User: I have an antibody Fv against a nucleotidyltransferase domain from Coriobacteriia. How does it sit?

Target: MNHLRLIDILDSNLELFSQFDHVYLFGSALSASGLSAGSDIDLLLLYSKYSDQLVSGCEQISQKLGNETGRVVDLTVLGIDEERHVGFLDRISPHYRKIK

Starting design: VH: DVKLVESGGGLVKPGGSLKLSCAASGFEFGFAKMSWVRQTPEKRLEWVAIIKIVGSNIYYSDSVKGRFTISRDNAKNTLYLQMSSLKSEDTAMYYCTRAKPSGRRSVYFDYWGQGTSVTVSS VL: DIQMTQSPASLSASVGETVTITCRASGNIYKSLAWYQQKQGKSPQLLVYNADNLADGVPSRFSGSGSGTQYSLKINSLQPEDFGSYYCQHSYSYPLTFGGGTKLEIK

Predicted starting complex, target first:
Amino acid sequence: MNHLRLIDILDSNLELFSQFDHVYLFGSALSASGLSAGSDIDLLLLYSKYSDQLVSGCEQISQKLGNETGRVVDLTVLGIDEERHVGFLDRISPHYRKIK
Amino acid sequence: DVKLVESGGGLVKPGGSLKLSCAASGFEFGFAKMSWVRQTPEKRLEWVAIIKIVGSNIYYSDSVKGRFTISRDNAKNTLYLQMSSLKSEDTAMYYCTRAKPSGRRSVYFDYWGQGTSVTVSS
Amino acid sequence: DIQMTQSPASLSASVGETVTITCRASGNIYKSLAWYQQKQGKSPQLLVYNADNLADGVPSRFSGSGSGTQYSLKINSLQPEDFGSYYCQHSYSYPLTFGGGTKLEIK
């Protein structure tokens, strides 16, 4: 699967991310050769306020996108302040794409 | 503060079963990738299993595949390891660990519990 | 599977000395490497992640370096609390594997 096809799928499913403030695609999906067979789809989800609904939201994201892509969806979920402290985006830069 | 407390270790005969638990606090457990790592009597560290935030994202070392089951209960903030068909080489201190979220391949264990001892002996 | 070869297996040094511990991966791990310290009777603790990032609260006398298959942990000006065991670990692919460990003892 090339990354343009994957981005089209993600953009068609933006409602899945409604509870998260920001969503980023990263990892091998953004390589020049696209996703290899058996590779996971890597997403970073940022939230401003924790709720139990965010956890169930992750299950829905994984199930829906897993069904549409045929791939395991690997979710990394961080609070916005936690991400700033860890520097996750800085470390994967420039190999990410903001989806939301 | 992050805290991980393992329990359920003990002495068991070969072929037996044992279930380990890890009580977690001080962080958002439902968003944490969790793992079991064991330390043999020879002091070697061996990764056992990892469970990511979605239940289908589970991986095992080859030495335990088919015999051990990792699971989590997010409502109870608890990680489990069901061990079956135990062998003498499973004798180890079993640590509950949290994976640090720091990059694309970010499975580094930033918090470890005190461990629970498992001895498999006839 | 990627195997980690850690050396030396043991090392004696005096307070104030500088030591270096190395890990070699059997294939490229793209800096997906962590270092852990284990003091006697305690659980391991994360020192370094992503090859060269210090974990929170780790003194600056520790530093990690390397790329590809070759990685090092350097401890400048050893302190009494630095003696114990050190382990590297890769997270590039499953299975995750650890080095065999290095026991650092006071001379």

Advisor: Nothing here is measured in a lab: the structures are predicted, and each effect is judged from the modelled interface. Numbering is sequential along each chain, and residues not marked heavy or light are the target's.

Heavy Phe31 nestles among Tyr47, Tyr50, Leu54, Val55 and Val77. Heavy Lys33 and Lys52 form salt bridges with Asp74, heavy CDR-H2 lies along the Cys58 helix, and light Asn53 hydrogen-bonds to Arg91.

User: The first trial is heavy Pro101Tyr, where the CDR-H3 proline rests on Leu78. What happens?

Advisor: It ranks lower. No reliable pose emerges, so contacts cannot explain the loss.

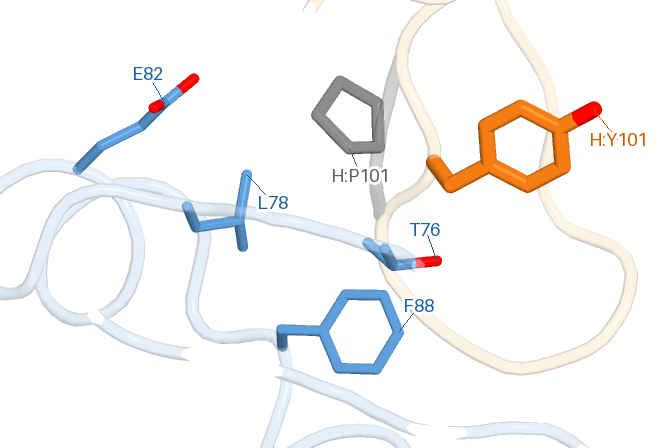
Heavy Pro101Tyr near Leu78 and Phe88, with the old side chain gray, the new one orange and target residues blue. The close-ups each come from a single predicted structure, whose polar contacts are dashed; some don't hold up in repeat predictions, and the text doesn't count them.

User: And heavy Phe31Leu, in that hydrophobic cluster?

Advisor: A predicted gain makes this the running best. Leucine touches the same five residues, perhaps fitting more comfortably than the ring, and heavy Lys100 gains a salt bridge with Glu82.

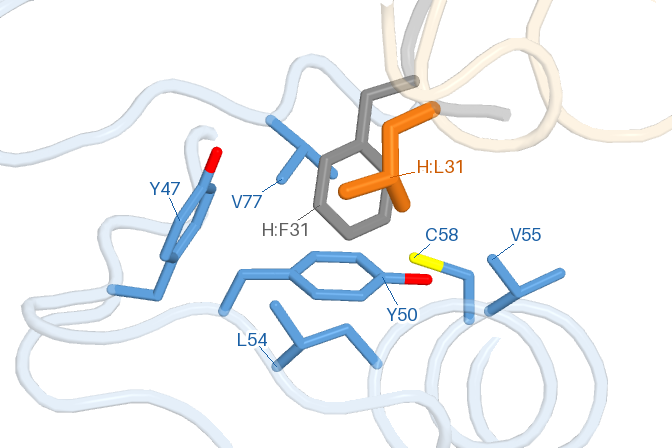
Heavy Phe31Leu among Tyr47, Tyr50, Leu54, Val55 and Val77.

User: Next come heavy Glu28Asp, Val54Glu and Ser102Ile. The old residues hydrogen-bond to Tyr50, touch Ser62 and bond through the backbone to Arg91, respectively.

Advisor: The trio ranks lower. Both hydrogen bonds disappear, which may outweigh heavy Ile102's new contact with Val86, but no single mutation can be blamed.

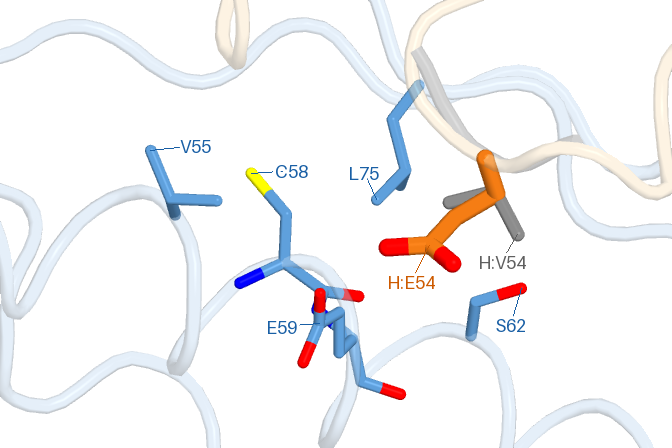
Heavy Val54Glu near Glu59 and Ser62.

User: What about heavy Glu28Arg, Asn57Gln and Arg105Lys? The glutamate bonds to Tyr50, the asparagine grazes Val72 through Asp74, and the arginine hardly reaches Asp40.

Advisor: Together they rank higher and are carried forward. Heavy Arg28 lies against Tyr50, heavy Gln57 hydrogen-bonds to Val73's backbone, and heavy Lys105 pairs with Asp40 and Asp42. Any of these could contribute.

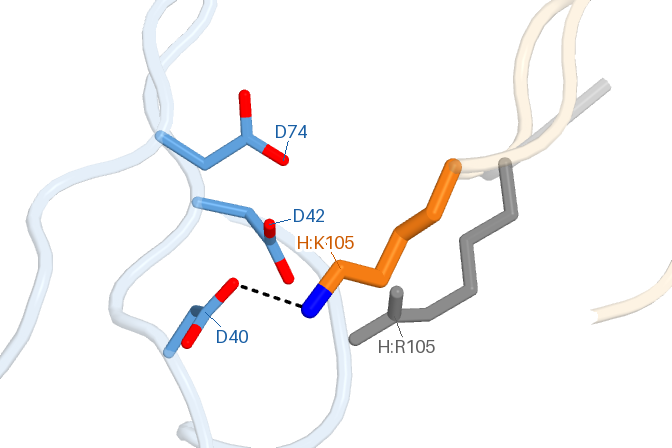
Heavy Arg105Lys near Asp40 and Asp42.

User: Heavy Leu31Lys, back in the hydrophobic cluster?

Advisor: That brings a large predicted loss. Lysine reaches Glu82 and Val77's backbone but leaves Leu54 and Val55. The polar bonds probably cannot repay putting a charge in this greasy patch.

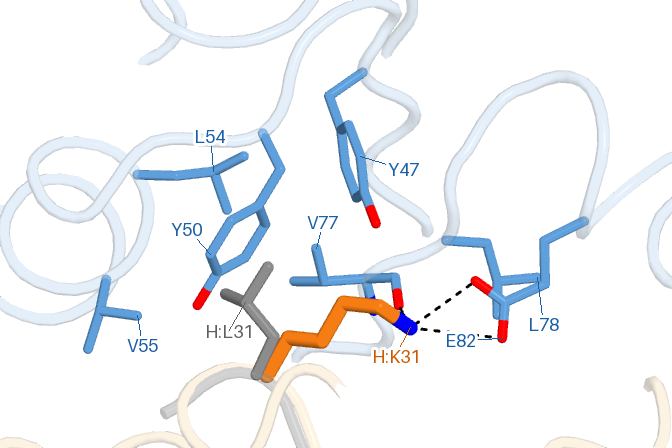
Heavy Leu31Lys with Leu54, Val55, Val77 and Glu82.

User: Heavy Ala99Ile changes a CDR-H3 residue with no lasting target contact. Does it matter?

Advisor: It ranks higher and joins the running best. Isoleucine makes no steady contact either, but light Tyr49 now engages Arg91. The effect may be indirect, through loop shape.

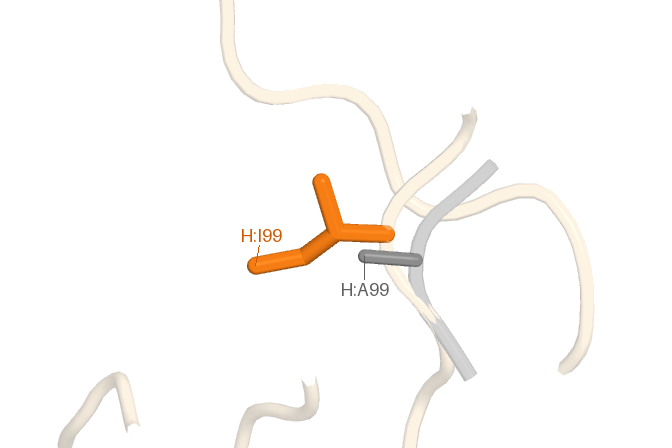
Heavy Ala99Ile, with no target residue close enough to draw.

User: How about heavy Gly103Arg, where glycine skims Phe88, Arg91 and Ile92?

Advisor: It ranks far lower. The arginine touches Phe88 but brings its positive charge beside Arg91, which loses light Tyr49. Crowding and repulsion are plausible causes.

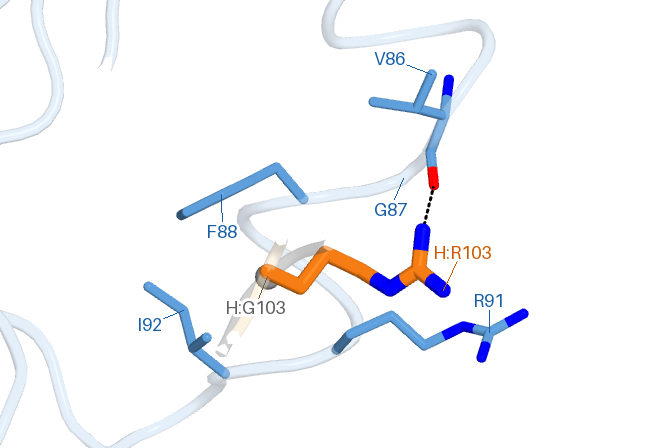
Heavy Gly103Arg beside Phe88, Arg91 and Ile92.

User: Light Tyr49, in the framework, leans on Arg91 and hydrogen-bonds to it. What does light Tyr49Glu do?

Advisor: The ranking is essentially unchanged, so tyrosine stays. A new salt bridge to Arg91 seems merely to offset the lost contacts, including light Asn53's hydrogen bond.

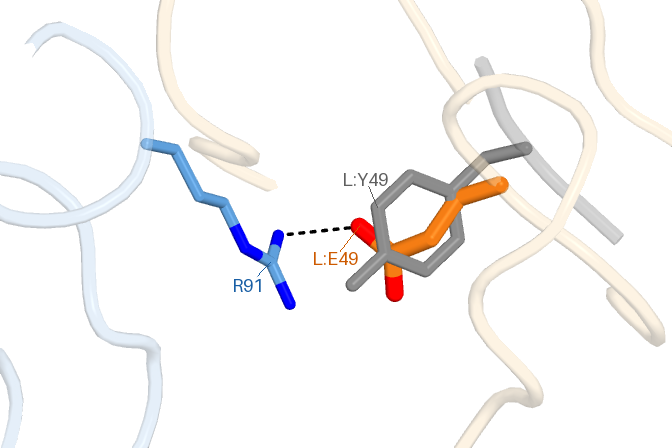
Light Tyr49Glu beside Arg91.

User: And heavy Leu31Met, given leucine's five hydrophobic neighbours?

Advisor: This is a predicted loss. Methionine keeps Leu54, Val55 and Val77 but misses both tyrosines, suggesting that branched leucine fills the site better.

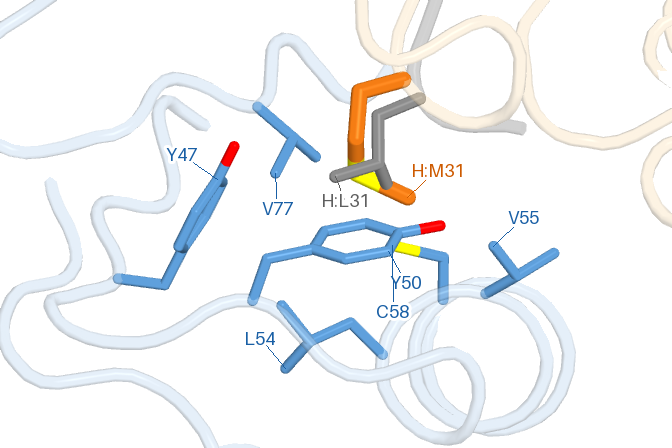
Heavy Leu31Met among Tyr47, Tyr50, Leu54, Val55 and Val77.

User: Suppose heavy Leu31Met comes with heavy Gly103Tyr, changing both the cluster and the glycine skimming Phe88?

Advisor: The pair ranks far lower. The new ring touches Phe88, Arg91 and Ile92, while light-chain contacts with Arg91 and His85 drop away. Methionine alone costs less, so bulk at heavy 103 probably adds harm.

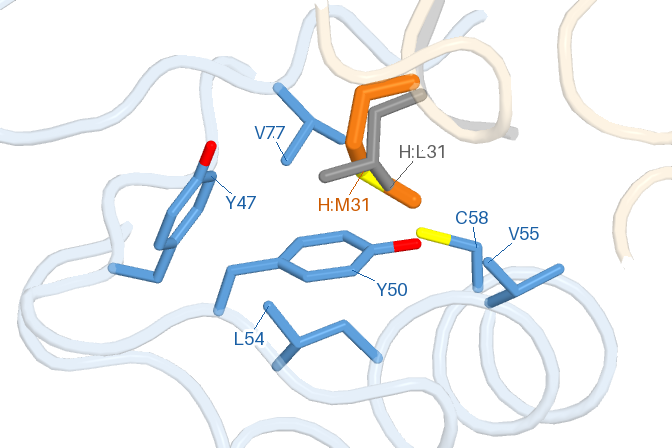
Heavy Leu31Met with Tyr47, Tyr50 and Val77.

User: Heavy Ile53 sits against Cys58 and Val77. What of heavy Ile53Pro?

Advisor: The predicted loss is large. Proline holds neither contact, and its constrained backbone may distort CDR-H2.

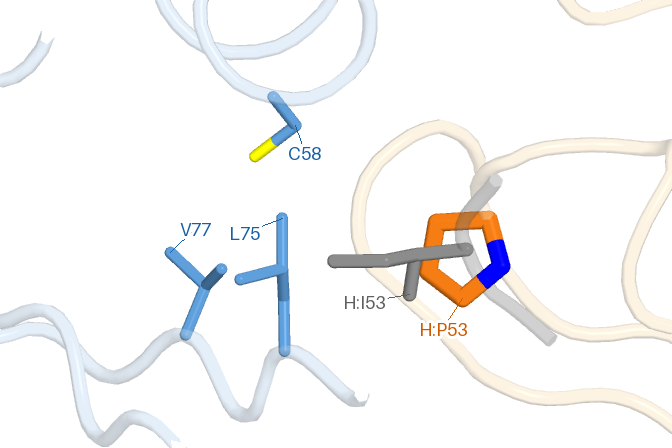
Heavy Ile53Pro near Cys58 and Val77.

User: Heavy Arg28Gly, where the arginine lies against Tyr50?

Advisor: It ranks much lower. Glycine scarcely reaches Tyr50, so a side chain covering that ring appears to matter.

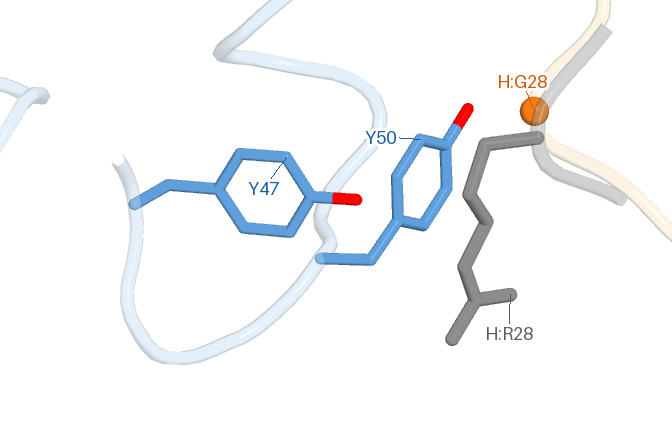
Heavy Arg28Gly near Tyr47 and Tyr50.

User: Heavy Lys52Asn replaces a salt-bridge partner of Asp74. How does it fare?

Advisor: It ranks lower. Short, neutral asparagine only brushes Asp74, and heavy Gln57 loses its bond to Val73. Lysine's reach and charge probably both count.

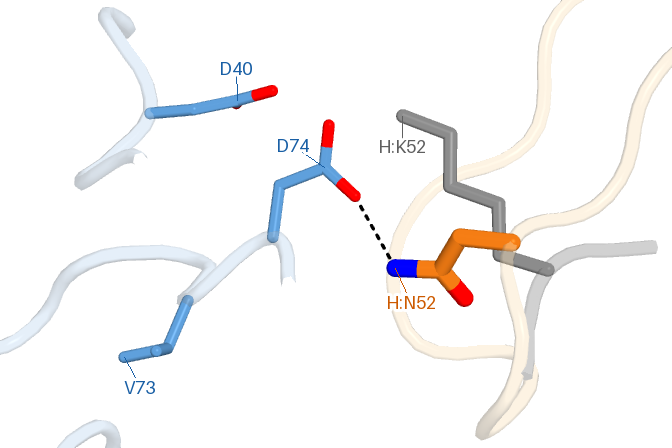
Heavy Lys52Asn near Val73 and Asp74.

User: Now heavy Ile53Val with Gly55Ser. The isoleucine touches Cys58 and Val77, and the glycine just grazes Glu59.

Advisor: They yield a predicted gain and become the running best. Heavy Val53 keeps Cys58, while heavy Ser55 makes a backbone hydrogen bond to Glu59. That bond may help, though neither mutation is tested alone.

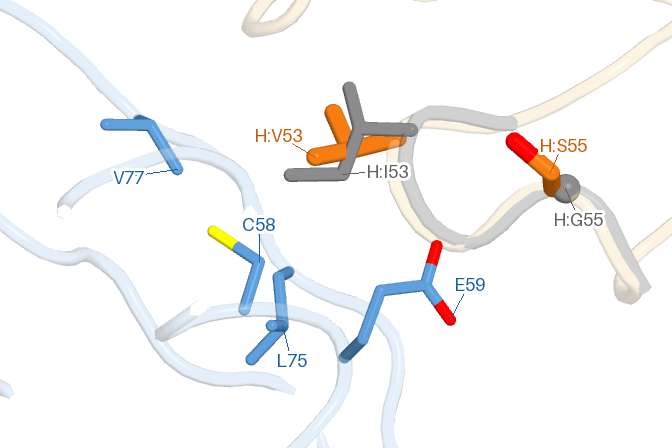
Heavy Ile53Val and Gly55Ser near Cys58, Glu59 and Val77.

User: Consider heavy Ser55Arg, heavy Pro101Val and light Asp56Ser. The serine bonds to Glu59, the proline touches Leu78 and Phe88, and the aspartate hydrogen-bonds to His85.

Advisor: They rank about level and are not kept. Heavy Arg55 adds a salt bridge with Glu59 and heavy Val101 adds Thr76, but the His85 bond goes. These effects may cancel.

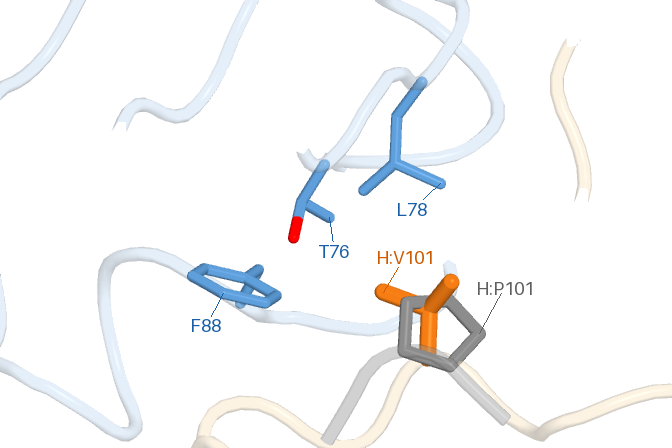
Heavy Pro101Val near Thr76, Leu78 and Phe88.

User: What about heavy Val54Tyr, where valine rests on Ser62 and Leu75?

Advisor: A large predicted loss follows. Tyrosine trades Leu75 for Glu59, and heavy Ser55 loses its bond there. The ring may be too big beside this helix.

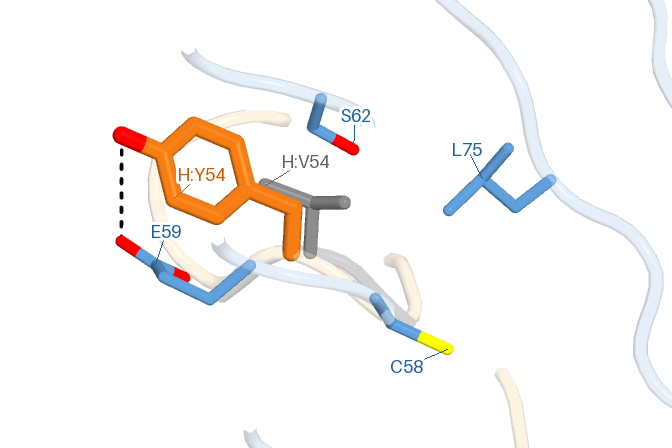
Heavy Val54Tyr near Glu59, Ser62 and Leu75.

User: And heavy Ser55Thr with Gln57Arg? The old residues hydrogen-bond to Glu59 and Val73, respectively.

Advisor: This ranks far lower. Heavy Arg57 reaches Asp40 and Gly38's backbone, but both original bonds vanish, possibly costing more than the new ones supply.

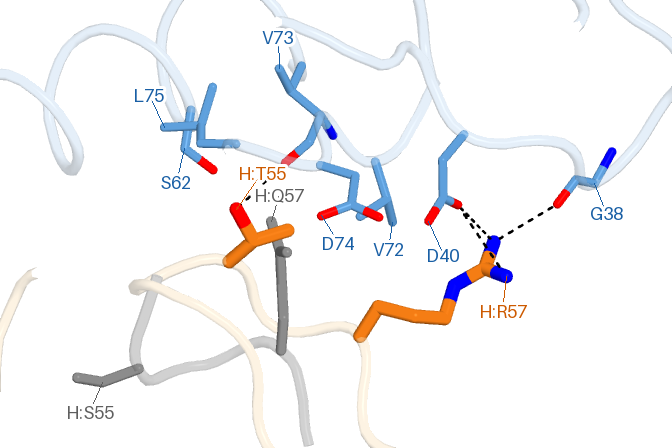
Heavy Gln57Arg and Ser55Thr near Gly38, Asp40 and Val73.

User: Take heavy Arg28Leu, Gly30Val and Val53Ile, whose old residues respectively cover Tyr50, graze Val55 and touch Cys58.

Advisor: The combination ranks much lower. Heavy Val30 meets Tyr50 and Val55, and heavy Ile53 shifts to Leu75 and Val77. Heavy Leu28 hardly reaches Tyr50 and heavy Leu31 loses Leu54 and Val55, suggesting CDR-H1 is displaced.

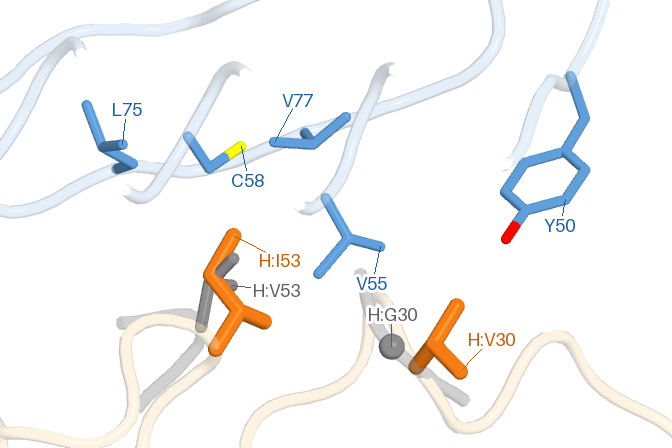
Heavy Val53Ile and Gly30Val near Tyr50, Val55, Cys58 and Val77.

User: Which design is best overall?

Advisor: The one carrying heavy Glu28Arg, Phe31Leu, Ile53Val, Gly55Ser, Asn57Gln, Ala99Ile and Arg105Lys. It ranks far above the start, with a confidently predicted interface.

Final design: VH: DVKLVESGGGLVKPGGSLKLSCAASGFRFGLAKMSWVRQTPEKRLEWVAIIKVVSSQIYYSDSVKGRFTISRDNAKNTLYLQMSSLKSEDTAMYYCTRIKPSGRKSVYFDYWGQGTSVTVSS VL: DIQMTQSPASLSASVGETVTITCRASGNIYKSLAWYQQKQGKSPQLLVYNADNLADGVPSRFSGSGSGTQYSLKINSLQPEDFGSYYCQHSYSYPLTFGGGTKLEIK

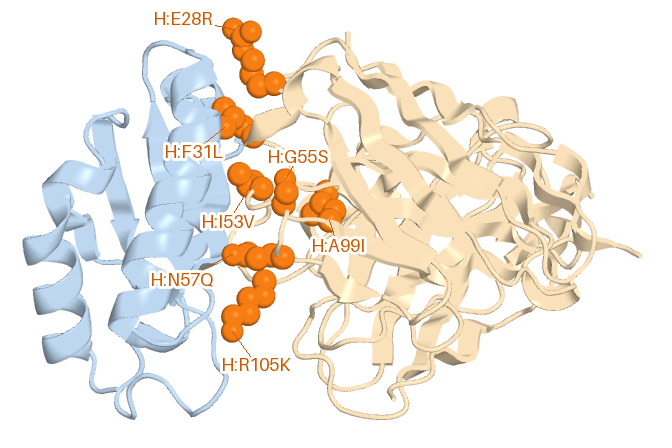
The final complex, with the target pale blue, the binder pale orange and changed side chains as orange spheres.

User: So what does this target want?

Advisor: The predictions favor leucine at heavy 31 for the hydrophobic cluster, a long side chain at heavy 28 over Tyr50, and lysines at heavy 33 and 52 facing Asp74. They favor compact hydrophobic residues at heavy 53 and 54, with heavy Ser55 and Gln57 bonding to Glu59 and Val73, though the evidence for those two comes from combined mutations.

In CDR-H3, they prefer heavy Ile99, Pro101 against Leu78 and Phe88, and Gly103, with light Tyr49 and Asp56 holding Arg91 and His85 nearby. They disfavor charge at heavy 31, proline at heavy 53, and bulky side chains at heavy 54, 101 and 103. An extra salt bridge does not reliably bring a predicted gain when existing contacts are given up for it.